The target was a transposase from Streptococcus.

Target sequence: MNSPITSIPGIGSRLGAIILAEIKTIHNFKNPNQLQAFAGLDPAIYQSGQMDNTGHMVKRGSSYLRYALIQAAKLISMYSPHFKAYLRLKISQGKHYNVAVTLVAKKLIRIIYHLLKNNQTFDEAKLR

Starting minibinder sequence: SREELRANVRLQRQRFQQALRRYQEAQQRADDDDDDDDGDDDDEDRIEEAYALAQESLQDYGRAIIRLLNN

A model of the two together, with the target as the first chain:
Amino acid sequence: MNSPITSIPGIGSRLGAIILAEIKTIHNFKNPNQLQAFAGLDPAIYQSGQMDNTGHMVKRGSSYLRYALIQAAKLISMYSPHFKAYLRLKISQGKHYNVAVTLVAKKLIRIIYHLLKNNQTFDEAKLR
Amino acid sequence: SREELRANVRLQRQRFQQALRRYQEAQQRADDDDDDDDGDDDDEDRIEEAYALAQESLQDYGRAIIRLLNN
Repeated sequence: MNSPITSIPGIGSRLGAIILAEIKTIHNFKNPNQLQAFAGLDPAIYQSGQMDNTGHMVKRGSSYLRYALIQAAKLISMYSPHFKAYLRLKISQGKHYNVAVTLVAKKLIRIIYHLLKNNQTFDEAKLR
Repeated sequence: SREELRANVRLQRQRFQQALRRYQEAQQRADDDDDDDDGDDDDEDRIEEAYALAQESLQDYGRAIIRLLNN
């Protein structure tokens, strides 16, 4: 597997393959917010004429992508000092573990967007 | 053949979808049971079993994709 996202700690060949297959092409997404929404990582919100009101994903979002990202978020929180600290911060603020992992996944999908869009490898030193 | 590899990717994605649906349903039933009684042990076993199936099918799906990309 030859993709910039496998340079991310916690994303190996199998998880990376699934993520790439569900994204298909990064050019389907105009900005990181669209990719995050496709991954089902936004709270349910009203959108005109296209949203069902039960809180289901707005578009043909991918529960497969969401699950894969949650697994990746758990792994990167173990291997990346930045994401480990971020997860610990959210837990210390009173968030449940599952919520904190979802917040890690939200940061992660935006990084994935950037790496795929710019064909760059992951660089821990660039994280804030 | 390449078409056989594509068919296997579709099959494994379907199996992954089914496993994920079962996992989500097991989690939802545990939430509903918390409202009415304290049956956590049985719910935890069902969630663990569904999670194991979801993880297995994730690996199978990923493996199928890699095989297709290598051909």

All structures and binding effects described here were predicted by computation, and none was measured.

The first trial introduced Q55L into the binder's second helix, and the target was predicted to find it a looser partner. Q55 had formed a hydrogen bond with target Y67, which a leucine side chain cannot make. That loss may have mattered, but the variant could not be placed reliably on the target, and the starting sequence remained the working design.

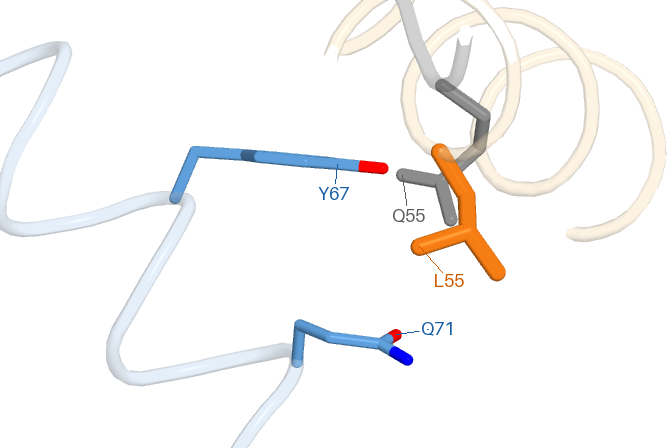
Q55L beside target Y67 and Q71, with the old side chain in gray, the new one in orange and target residues in blue. Here and below, any dashes link polar atoms that lie close in one sampled model; the text goes by what most predictions agree on, which may be fewer bonds.

The predicted effect of F16W in the first helix, together with G62A in the second, was that binding became much weaker. F16 had rested against target Y64 and Y67, while G62 had only grazed target R14, A17 and I18. Both substitutions added bulk and either might have crowded the interface, but no dependable model of the complex emerged. Neither was kept.

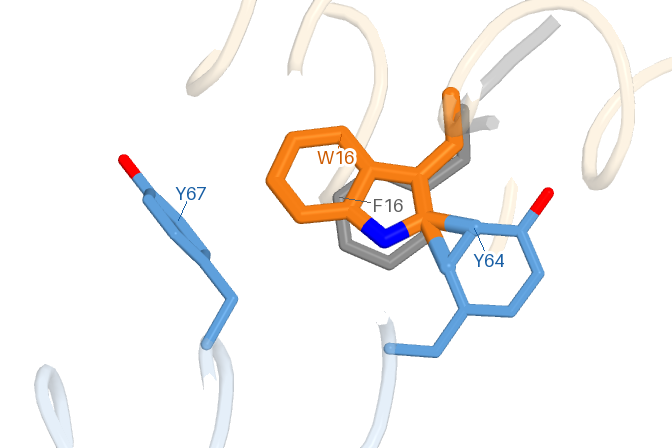
F16W beside target Y64 and Y67.

With R13K in the first helix and Q55E in the second, predicted affinity fell below that of the working design. Binder R13 had formed a salt bridge with target E22 and lain against target Y64. Lysine keeps the charge but lacks arginine's flat guanidinium group, and glutamate put a charge where Q55 had bonded to Y67. The binding arrangement was uncertain, the effects could not be separated, and both were dropped.

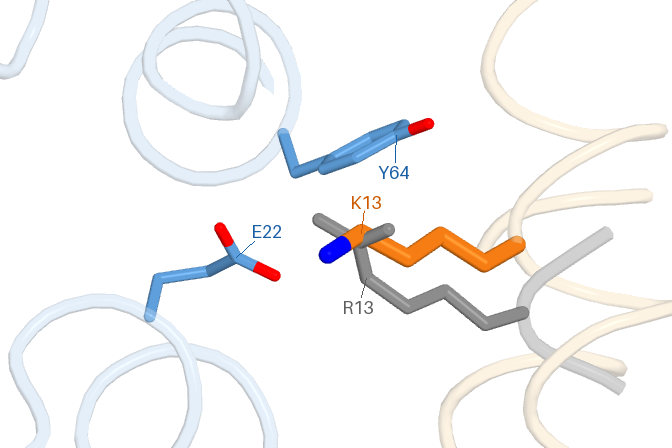
R13K beside target E22 and Y64.

The next trial altered the second helix by Q55M and I66V, and the modelled grip on the target loosened greatly. Methionine removed the amide that had bonded to target Y67, while valine shortened a side chain that had packed against target S13 and R14. With no trustworthy structure to show which mattered, the pair was set aside.

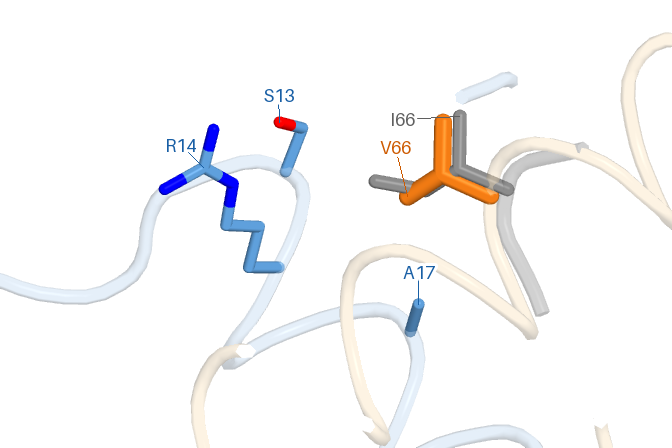
I66V beside target S13, R14 and A17.

When D35G was introduced into the loop between the binder's helices, the target was predicted to find an essentially unchanged partner. Neither aspartate nor glycine made lasting contact with the target, so one charge fewer in this acidic loop apparently mattered little. D35 was retained.

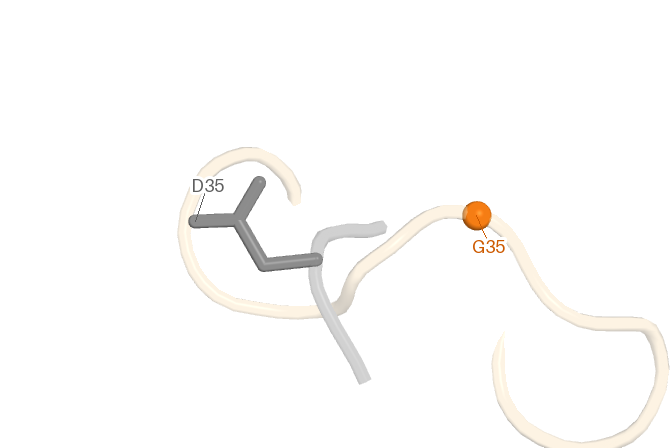
D35G, with the old binder laid onto the new pose and no target residue close enough to be drawn.

The predicted effect of Y51D, in the second helix, was stronger binding. The tyrosine had formed a hydrogen bond with target Q71, whereas the aspartate bonded to target Y67, in part through backbone. Binder Q55 exchanged its earlier bond to Y67 for one involving backbone, and binder L58 gained packing against target A68. A short polar side chain may have let the helix settle more favorably around Y67. Y51D entered the working design.

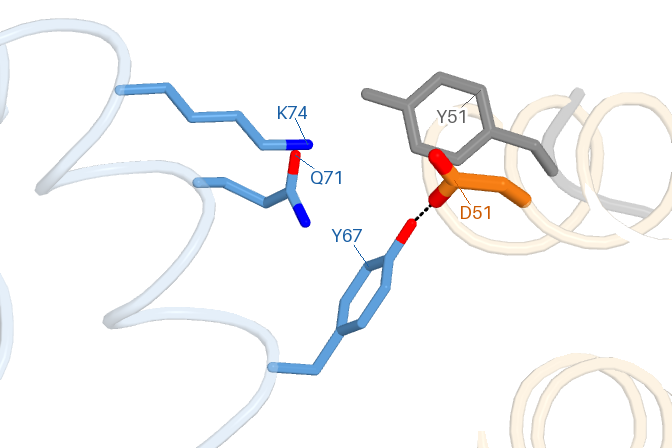
Y51D beside target Y67, Q71 and K74.

Under Y61V, also in the second helix, predicted affinity diminished sharply. Y61 had packed against target I18 and formed a hydrogen bond with target E22, but valine hardly reached I18 and had no hydroxyl to offer. Binder Q17 also lost its bond to target Y64, and L58 its packing on target L15, although R13 gained a backbone hydrogen bond with Y64. The tyrosine's length and polar tip both seemed useful, and it was kept.

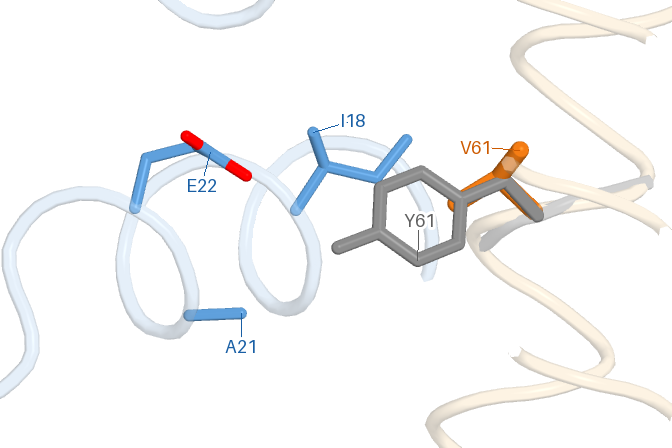
Y61V beside target I18, A21 and E22.

The first helix was then altered by L20F and Q24R, which greatly loosened the modelled grip. L20 had nestled against target S63, Y64 and Y67, and Q24 had only brushed S63. A rigid ring might have fitted poorly in the leucine's place, but the arginine could also have been responsible, and no reliable complex was obtained. Both were discarded.

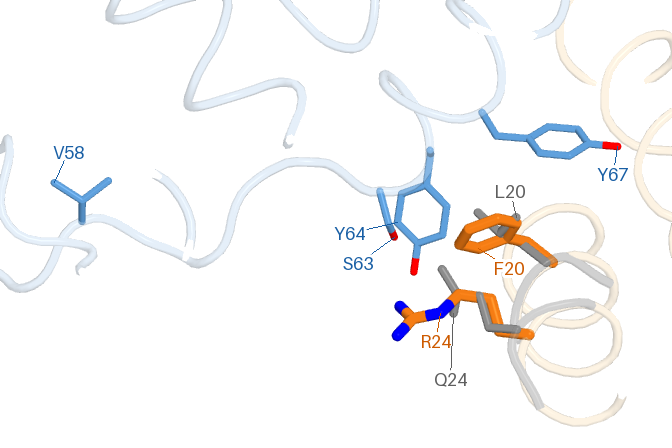
L20F and Q24R beside target V58, S63, Y64 and Y67.

With Q55A and I66Q built into the second helix, the target was predicted to find a far looser partner. Q55 had both packed on target Y67 and shared a backbone hydrogen bond with it, while I66 had covered target S13 and R14. Alanine offered less surface, and glutamine made a hydrophobic position polar. The variant could not be positioned with confidence, so the cause remained open and neither was adopted.

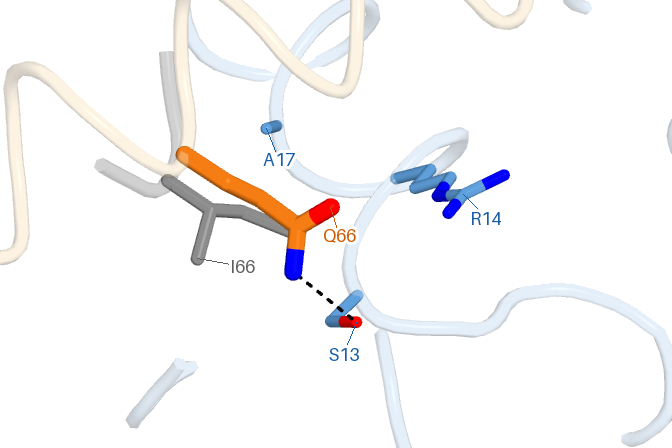
I66Q beside target S13, R14 and A17.

The computed effect of R63H and I66V, both in the second helix, was stronger binding. Binder R63 had held a positive charge close to that of target R14, whereas the largely neutral histidine packed against it. V66 kept the isoleucine's contact with target S13 but not with R14. Elsewhere, binder L58 gained packing on target Q71, and Q59 lost its hydrogen bond to R14. Relief of repulsion was a plausible explanation, though neither substitution was tested alone. Both were carried forward, showing that valine, part of an earlier pair that had fared poorly, could be accommodated in this setting.

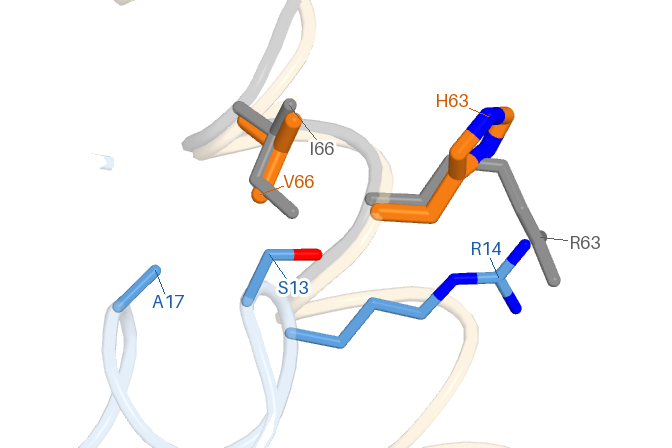
I66V and R63H beside target S13, R14 and A17.

With I65L, in the same helix, predicted affinity improved on the working design. The isoleucine had been packing against target A17 and I18, and leucine kept these contacts while also reaching target A21. Leucine branches farther from the backbone, which probably suited this patch of hydrophobic residues, and it is generally more favorable in a helix. The substitution was adopted.

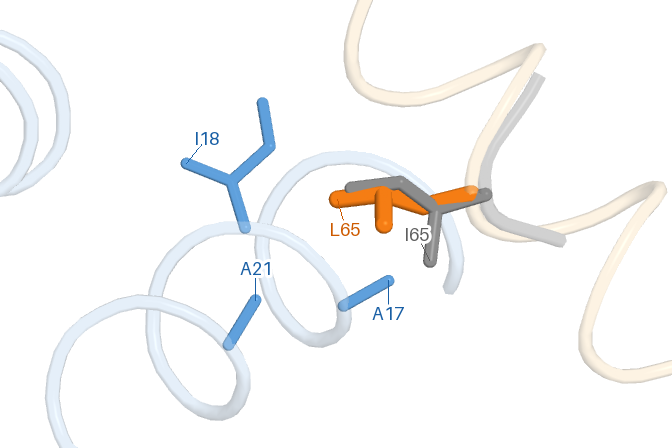
I65L beside target A17, I18 and A21.

The second helix was next altered by D51M, and the modelled grip became much looser. Methionine scarcely touched target Y67, and the aspartate's hydrogen bonds to it disappeared. Binder Q55 also lost its backbone bond with Y67, while L20 and L58 lost their packing on target S63 and A68, respectively. These wider losses suggested that the polar contact at position 51 helped to seat both helices. D51 stayed.

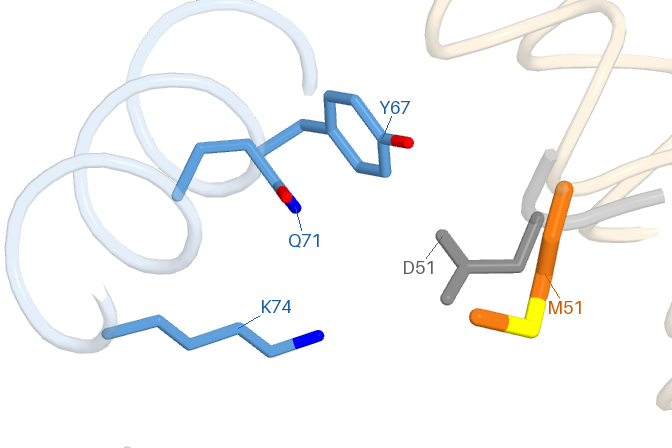
D51M beside target Y67, Q71 and K74.

When G62Y was engineered into the second helix, the target was predicted to find a much looser partner. The glycine had lain just within reach of target R14 and I18, probably leaving little room for an aromatic ring. No dependable structure was available to confirm a clash, but the idea agreed with the earlier result for the pair containing G62A. Glycine was retained.

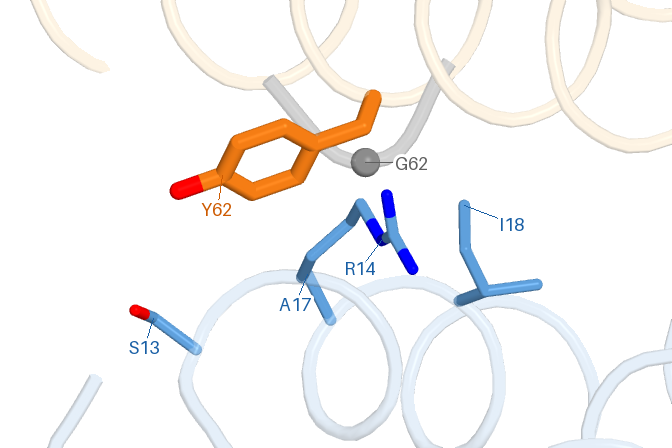
G62Y beside target S13, R14, A17 and I18.

The expected effect of D51N was that binding became neither stronger nor weaker. Asparagine reproduced the aspartate's hydrogen bonds to target Y67, and binder Q55 gained one to target Q71. Set against tyrosine and methionine, this implied that position 51 needed a short hydrogen-bonding side chain more than a negative charge. The working design kept D51.

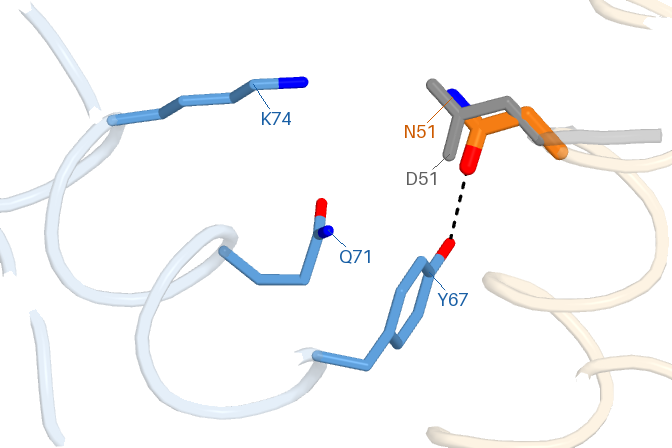
D51N beside target Y67, Q71 and K74.

Under Y61R, predicted affinity dropped far below that of the working design. Arginine might in principle have paired with target E22, the tyrosine's hydrogen-bond partner, but the variant had no well-defined placement on the target. Together with Y61V, this suggested that the ring lying against target I18 was hard to replace. Y61 again stayed.

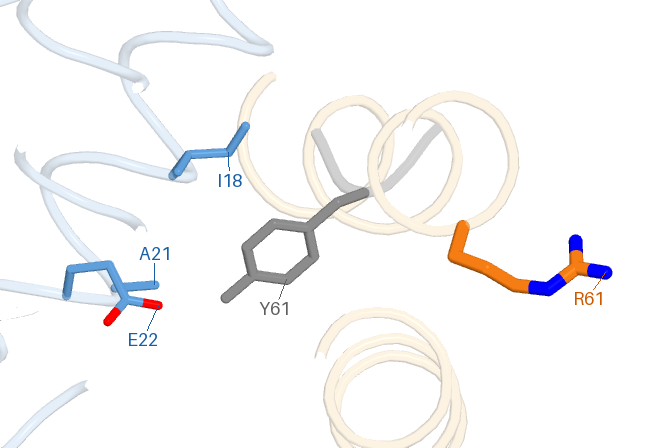
Y61R beside target I18, A21 and E22, with the variant laid onto the earlier design's pose.

The binder was then altered by Q17G in the first helix and H63Q in the second, and its modelled grip tightened. Q63 preserved the histidine's packing on target R14 and added a hydrogen bond, for which a neutral amide is well suited. G17 gave up the glutamine's hydrogen bond and packing with target Y64, leaving only a glancing contact. The new bond may have contributed, but the contacts did not explain why the loss at Y64 was tolerated, and neither substitution could be credited alone. Both were carried forward.

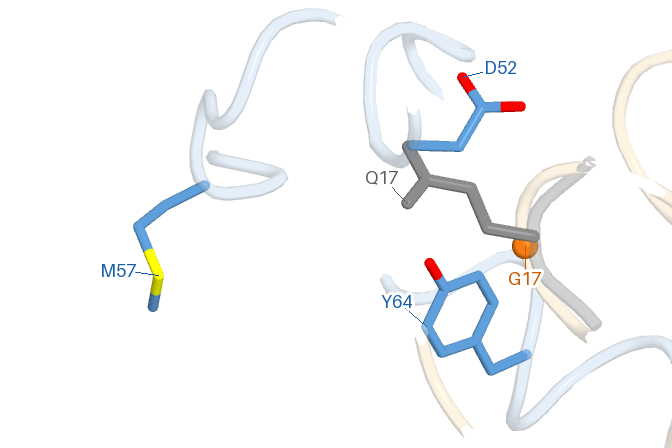
Q17G beside target D52, M57 and Y64.

With Y23L in the first helix and Q59E in the second, the target was predicted to find much the same partner. Leucine packed on target Y67 as tyrosine had, and E59 formed a salt bridge with target R14 in place of the hydrogen bond Q59 had by then regained. Binder L58 picked up contact with target L15, but Q63 lost its bond to R14 and Q55 its packing on Y67. Gains and losses may have cancelled, and the pair was not kept.

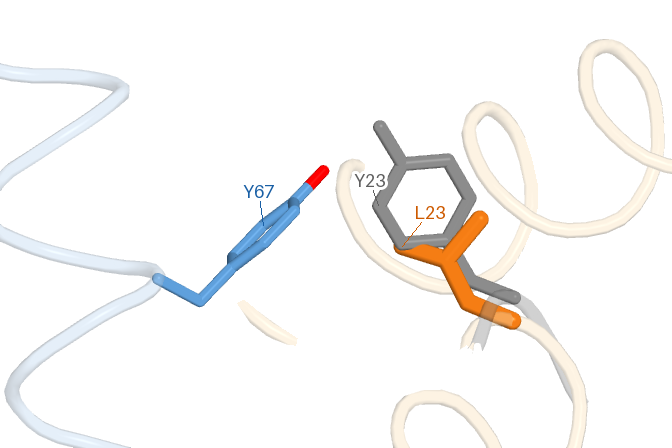
Y23L beside target Y67.

The predicted effect of D31A in the first helix and Q55Y in the second was little change in binding. Position 31 made no persistent target contact with either side chain. Y55 kept the backbone hydrogen bond with target Y67 and packed against target Q71 instead of Y67. Glutamine was therefore not indispensable in this background, although neither substitution was adopted.

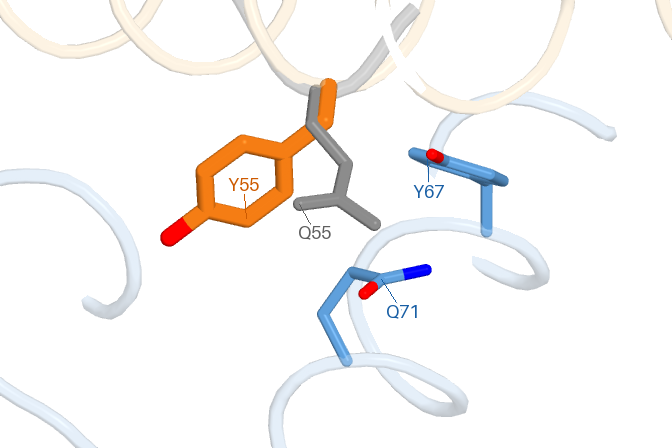
Q55Y beside target Y67 and Q71.

The best design overall carried Q17G, Y51D, R63Q, I65L and I66V. It was predicted to bind far better than the starting design, with a confidently modelled interface.

Final sequence: SREELRANVRLQRQRFGQALRRYQEAQQRADDDDDDDDGDDDDEDRIEEADALAQESLQDYGQALVRLLNN

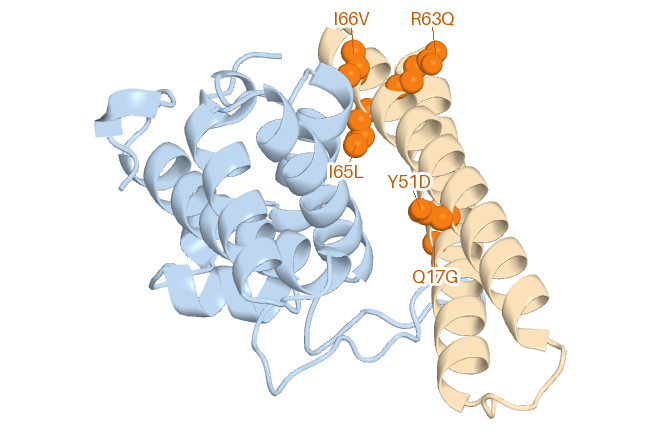
The whole final complex, with the target in pale blue, the binder in pale orange and side chains that differ from the start as orange spheres.

Taken together, the predictions favored a binder that surrounded target Y64 and Y67 with hydrophobic and aromatic side chains, here F16, L20, Y23, A54 and L58, while binder R13 paired with target E22. They favored a short polar residue, aspartate or asparagine, at position 51 to bond with Y67, and glutamine, or possibly tyrosine, at 55. Along the target helix bearing A17, I18, A21 and E22, they favored tyrosine at 61, glycine at 62 and leucine at 65. Around target S13 and R14, the best design placed neutral hydrogen-bonding glutamines at 59 and 63 and a compact hydrophobic residue at 66.

The predictions argued against methionine or tyrosine at 51, leucine at 55, valine or arginine at 61, and bulk at 62. More tentatively, because these changes were tested only in pairs, they discouraged larger side chains at 16 and 20 and a positive charge at 63 facing target R14. Removing acidic side chains away from the interface, at 31 and 35, brought no apparent predicted gain.